The starting design is a 90-residue helical minibinder set against a bacterial methionine aminopeptidase, the enzyme that removes the first methionine from new proteins. All structures here are predictions, and the binding outcomes are computed from them rather than measured.

Target sequence: MINRKSRDEIKRMRHAGHIVALVHKKMREVVEPGISTKELDSIAMKIIKENKATPTFLGYSGFPACICASINEKVVHGIPSETEILKEGDIIAIDVGATYGGMVGESAWSYAVGNISEEKKLLMKATEEALMAGISKMRAGNVLDDISGAVEDVANSYKMGIVRQYGGHGVGHVMHEDPFLFNYRVGDQTLIKSGMVIAIEPMLNLGCDEVVVLDDKWSVVTKDGKPSAHFEHTVLATDGDPILMTTLMD

Starting design: DILDPGEFMVFIYIQYFLAARQIFRILERRGMTVDEARRLLDVVEEMIRDVEEILEEAPPGFSGRDELEELLEDLRELKRMIEEFLEENQ

Backbone model:
Amino acid sequence: MINRKSRDEIKRMRHAGHIVALVHKKMREVVEPGISTKELDSIAMKIIKENKATPTFLGYSGFPACICASINEKVVHGIPSETEILKEGDIIAIDVGATYGGMVGESAWSYAVGNISEEKKLLMKATEEALMAGISKMRAGNVLDDISGAVEDVANSYKMGIVRQYGGHGVGHVMHEDPFLFNYRVGDQTLIKSGMVIAIEPMLNLGCDEVVVLDDKWSVVTKDGKPSAHFEHTVLATDGDPILMTTLMD
Amino acid sequence: DILDPGEFMVFIYIQYFLAARQIFRILERRGMTVDEARRLLDVVEEMIRDVEEILEEAPPGFSGRDELEELLEDLRELKRMIEEFLEENQ
């Protein structure tokens, strides 16, 4: 069953999403060569706590940090570390979740570290455009495959690989709820209804689709070693235009 | 210590379960074949075995135990639904 959120739940999710957006606003300011991913994590922790929320990733299935920080060929689930220092030319995907009033908001964004290659610029542009194309289909009366297809069409137009093993998901009281949302067409005719809240999160690769899980059992990297980018919003379906939950209020 | 491999695997299996359940719904809606149901059942049974192994090997006080047990019940329910389809359509 896909949960449809009440008005009160939506208000709390919107507030959680605002807090996540505050973290991303700060990340955009502080991501630069020489900062460690542990420092980024500490900054995220402070903002979430100061806004009377809890970091959803911390302790979720044993995850030891507030953010996932995934550099270059790392797709997702990178663990912040004091020894992992950002370098000129890197791209880093930062995934942030906050729980406010028992409701979750989650958003990921990829950032350039200093001047990056034209290929990495194109990858980030393509992935963000795929996200926005998917979001445009998140409205009552459409089907989940409309979102998945919009993501896939953009990825294909840029000739980017699509990570297939992970996808979007419902969000609410917990981070992962029904439905799973594929980033490519699978024929999913599930109707989108007003009040559904879904994390739409394309993960595109500069090269091939394939990923592997490293020996640490957390890190997911591209099989060919080429960069990956990750963009995500928590999105509310309405009878009209979708509402981005993970943006700044005001 | 803080990062137990078993705890990591719980996070991954939650997403695999959601995907499998969505695939079941897609197939059921469009008319699932017996072969498709059997292949999906094999995938779900493998996930159940993997989760059971993680639970068996997990240390006492493993922080993901409640989540993993809930996931196991959800996987078993999905298995029962696929088996019901097979029984009714074979």

The binder sits mainly on its first helix. At one end, its F11 lies among target Y60, H77, H176 and W218. Further along, binder L18 and A19 cover target F180, binder R21 and R25 form salt bridges with target D178, and binder Q22 hydrogen-bonds to target D188 and T190. Each variant edits the working design, the best binder so far.

## F11->T and Q22->W

The predicted effect of F11->T with Q22->W is strongly negative. The variant cannot be placed reliably, so its contacts are unknown. One edit removes a ring from the target's aromatic cluster and the other replaces a hydrogen-bonding amide with a bulky indole; either could be responsible.

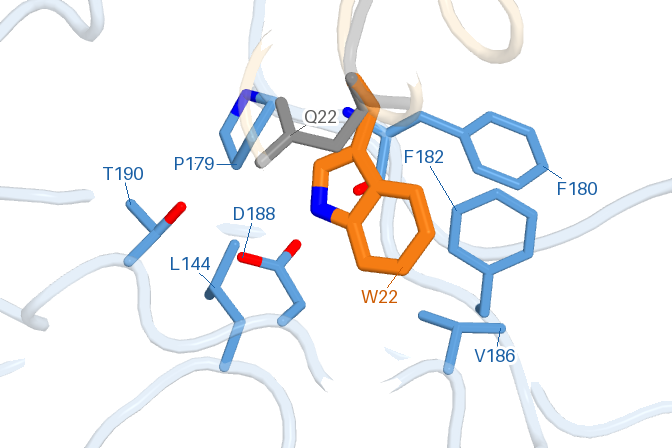
Q22->W laid onto the earlier pose near target F182, D188 and T190, with the old side chain gray, the new one orange and target residues blue. Here and below, any dashes link polar atoms that lie close in one sampled model; the description keeps to bonds found in a majority of the models.

## M9->N and E46->I

M9->N with E46->I is predicted to boost binding, and this becomes the working design. In the loop before the first helix, methionine had no steady partner, whereas asparagine hydrogen-bonds to target H77 and the backbone of W218, and its own backbone pairs with that of K217. Binder I12 also gains contact with target Y166, and binder Q15 a hydrogen bond to the target's G167 backbone. Position 46 stays off the interface, making N9 the likelier cause.

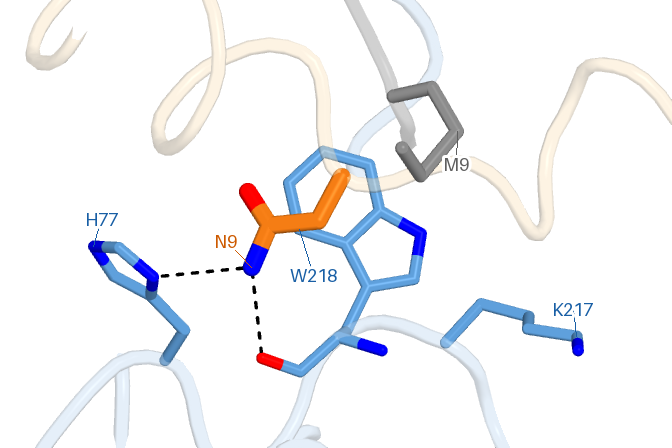
M9->N beside target H77, K217 and W218.

## F8->Y and E53->F

F8->Y with E53->F is computed to be neutral and is not kept. Either ring at position 8 only grazes target K217 and W218, and position 53 has no lasting contact, so the new chemistry seems to have little to act on.

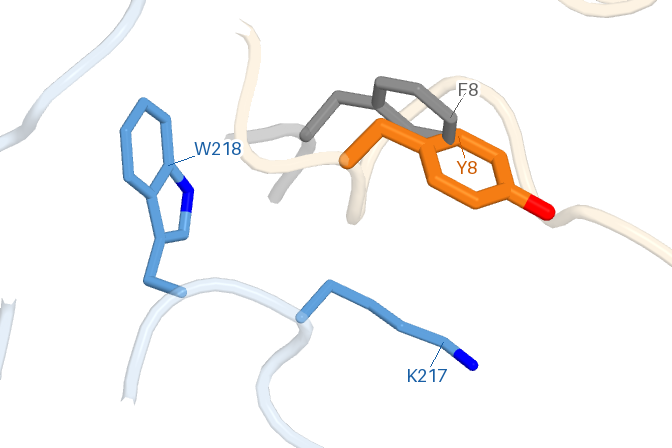
F8->Y beside target K217 and W218.

## Q15->V and R30->F

With Q15->V and R30->F, the variant is expected to be a much weaker binder. No dependable pose emerges. Valine cannot reproduce the glutamine's hydrogen bond to target G167 and suits a helix less well, but the phenylalanine may also matter, although R30 had no steady partner.

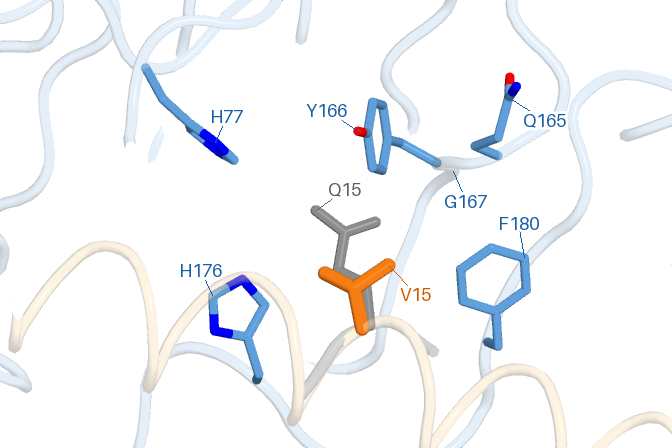
Q15->V laid onto the earlier pose near target Y166 and G167.

## V10->S and I12->L

V10->S and I12->L leave predicted binding about level, and neither is retained. Serine loosens the contact with target S61, while leucine keeps target Y166 and V213 and adds H77. Nearby hydrogen bonds are both lost and gained, and the changes may cancel.

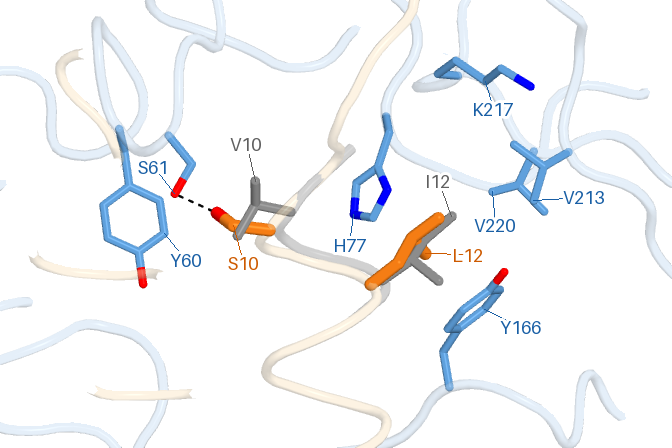
I12->L and V10->S with target S61, H77, Y166 and V213.

## F11->M and R30->L

The pair F11->M and R30->L is computed to be unfavorable. Methionine reaches much the same pocket, including target Y60, F63, H77 and W218, while position 30 remains out of contact. A flexible thioether plausibly fits these aromatic walls less well than a flat, rigid ring.

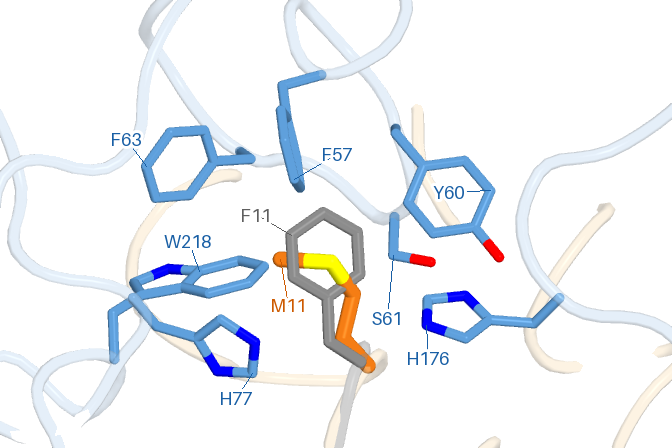
F11->M among target F57, Y60, F63, H77 and W218.

## Q22->M and E67->A

Q22->M with E67->A is predicted to diminish binding sharply. Methionine rests against target P179 and F182 but gives up the hydrogen bonds to D188 and T190. Binder position 67 only brushes target S61 before and after, so the lost polar pairing is the more probable cause.

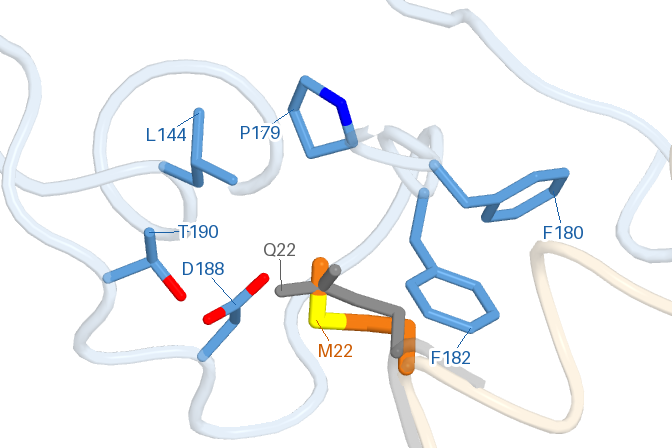
Q22->M near target P179, F182, D188 and T190.

## N9->M and R30->N

N9->M and R30->N together have a large negative predicted effect. Restoring methionine removes the loop's hydrogen bonds to target H77, K217 and W218, and binder Q15 loses its bond to target G167. The new N30 merely skims target G187, which again points to position 9 without isolating it.

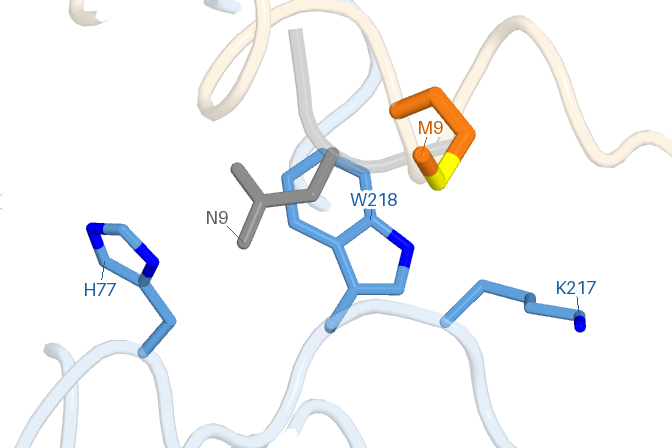
N9->M beside target H77, K217 and W218.

## Q15->Y and Q22->V

Combining Q15->Y with Q22->V is computed to be highly unfavorable. Tyrosine spreads over target Y166, H169, H176 and F180, trading the hydrogen bond to G167 for one to H176. Valine touches target F180, F182 and D188 but cannot hydrogen-bond through its side chain. Binder N9 also loses its backbone pairing with target K217. Added packing apparently fails to repay the polar losses.

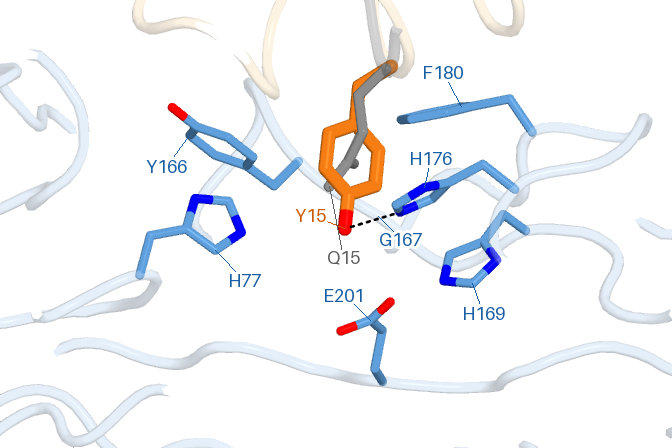
Q15->Y among target Y166, G167, H169, H176 and F180.

## N9->Y and Y16->N

N9->Y with Y16->N is expected to give a weaker binder. The new tyrosine leans on target K217 and W218 without the asparagine's hydrogen bonds, and binder Q15 lets go of target G167. Position 16 is marginal in both forms, so these lost bonds offer the simpler explanation.

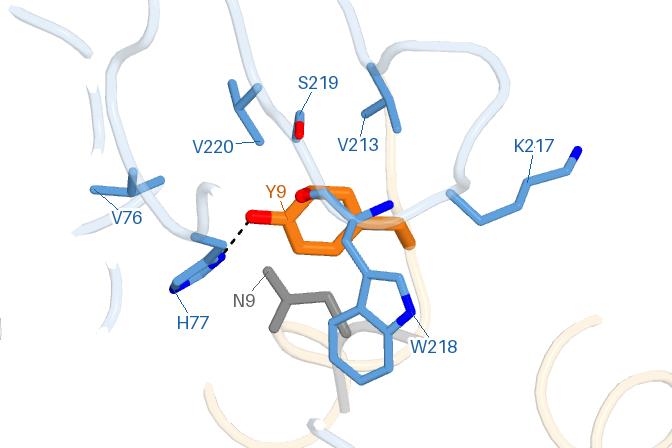
N9->Y near target H77, K217 and W218, with the old binder laid onto the new pose.

## L3->E and Q22->L

For L3->E with Q22->L, the predicted effect is strongly negative. Position 3 loses only a faint contact with target K217. Leucine lies against target F180, F182 and D188, but the hydrogen bonds to D188 and T190 disappear. Putting hydrocarbon in place of an amide beside a carboxylate is probably costly.

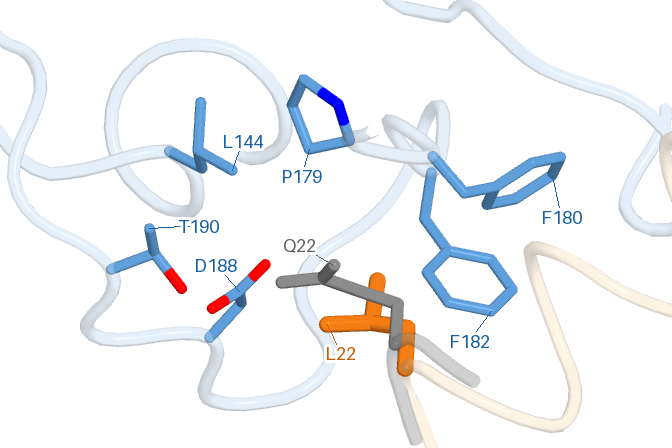
Q22->L near target F180, F182, D188 and T190.

## V10->I and G31->E

V10->I with G31->E is computed to be favorable, and both edits join the working design. Position 10 leaves target S61, the new glutamate meets target Q189, and the pose shifts. Binder F11 gains target F57, binder Y16 settles against target Q165, and binder Q22 moves from target F182 to F180. The benefit may come from this reseating, which cannot be assigned to either edit alone.

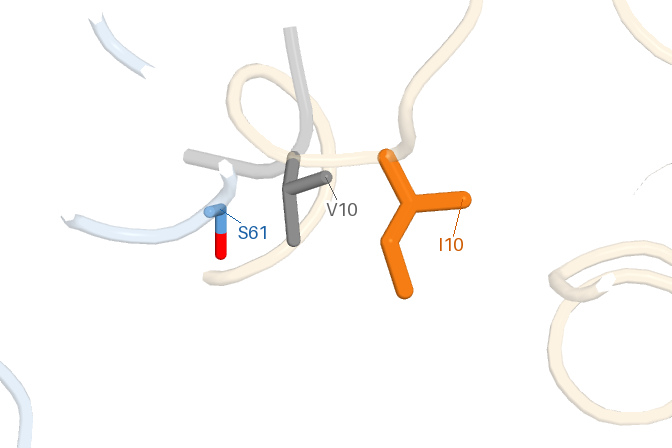
V10->I and target S61.

## N9->Y and Q15->S

N9->Y with Q15->S makes little predicted difference and is set aside. In the shifted pose, binder N9 only rests on target W218, so it may have less to lose when tyrosine drops that contact. Serine gives up the hydrogen bond to target G167, and the contacts do not explain why this is tolerated.

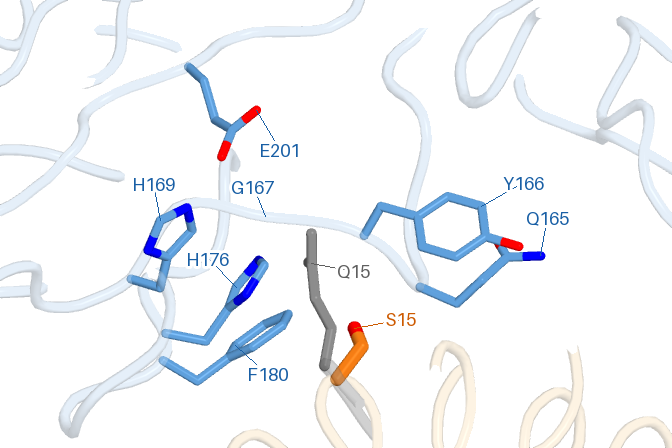
Q15->S near target Y166, G167 and F180.

## A19->L and L40->M

The predicted effect of A19->L with L40->M is neutral, so the working design stands. Leucine at 19 extends from target F180 to Q165 and F182, while position 40 stays on target V186. Binder F11 and R39 lose contact with target F63 and Y184 respectively, perhaps offsetting the extra packing.

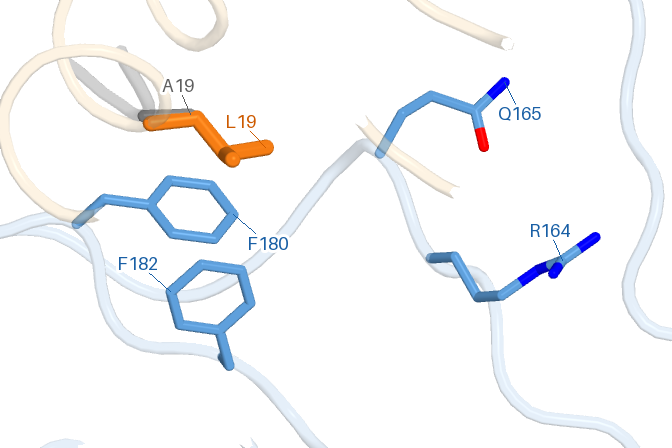
A19->L beside target Q165, F180 and F182.

## I23->V and V43->H

With I23->V and V43->H, the variant is expected to bind about equally well and is not adopted. Histidine keeps target R164, reaches F180 and F182, and hydrogen-bonds to Y184. The shorter side chain at 23 largely withdraws from target F182, so gain and loss may balance.

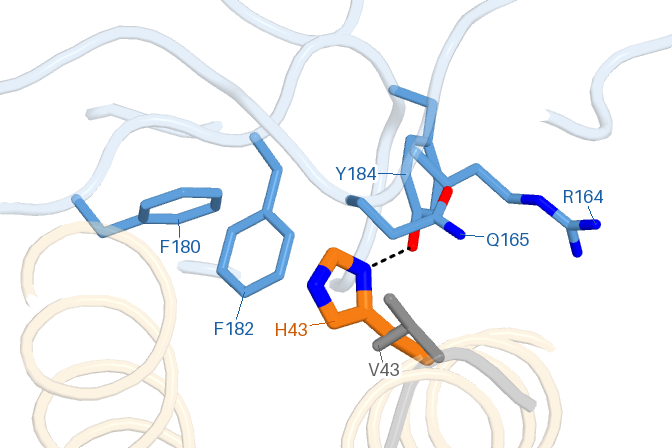
V43->H among target R164, F180, F182 and Y184.

## I12->V and E57->H

I12->V and E57->H leave computed binding essentially unchanged and are not carried forward. Valine only grazes target Y166, and histidine forfeits the salt bridge to target K217. Neither contact appears decisive in this pose.

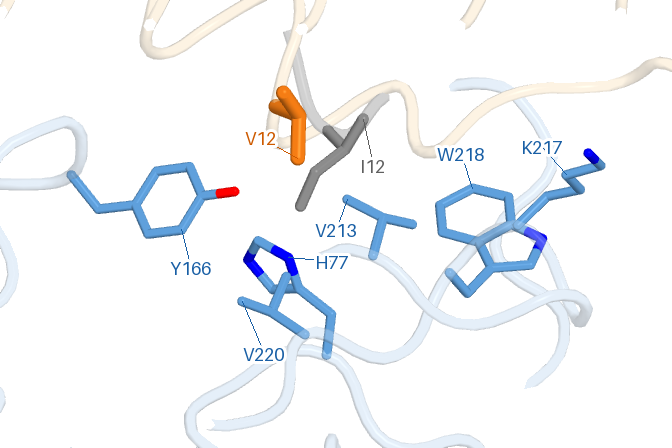
I12->V near target H77, Y166 and V220.

## What the target favors

The best design carries M9->N, V10->I, G31->E and E46->I, and is expected to be a much stronger binder than the start.

Final design: DILDPGEFNIFIYIQYFLAARQIFRILERREMTVDEARRLLDVVEIMIRDVEEILEEAPPGFSGRDELEELLEDLRELKRMIEEFLEENQ

In its confidently predicted interface, the second helix also takes part: binder R39 forms a salt bridge with target E152, and binder V43, I46 and M47 gather around target Q165.

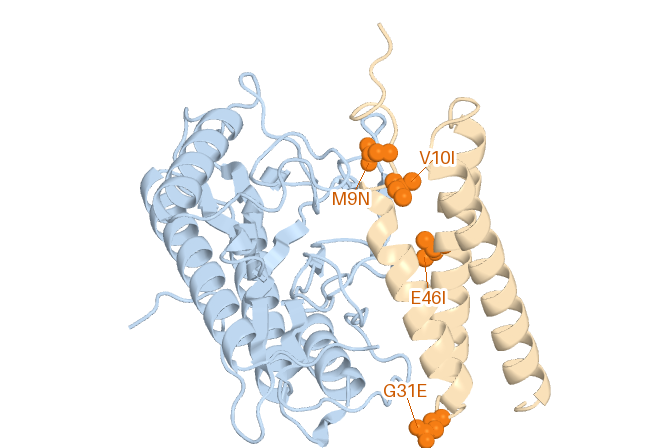
The final complex, with the target pale blue, the binder pale orange and side chains that differ from the start as orange spheres.

Because edits come in pairs, preferences at single positions are inferences. The predictions favor an aromatic ring at binder position 11, in the pocket lined by target Y60, F63, H77 and W218, and glutamine at binder position 22, hydrogen-bonded to target D188 and T190. Asparagine is favored at binder position 9 where the pose lets it hydrogen-bond. Binder position 15 accepts glutamine or, in the shifted pose, serine. Binder L18, R21 and R25 supply packing and positive charge around target D178, though no edit tests them.

The predictions argue most consistently against hydrophobic replacements for binder Q22, and also against removing the ring of binder F11. Extra packing alone brings no dependable predicted gain, least of all when it displaces hydrogen bonds.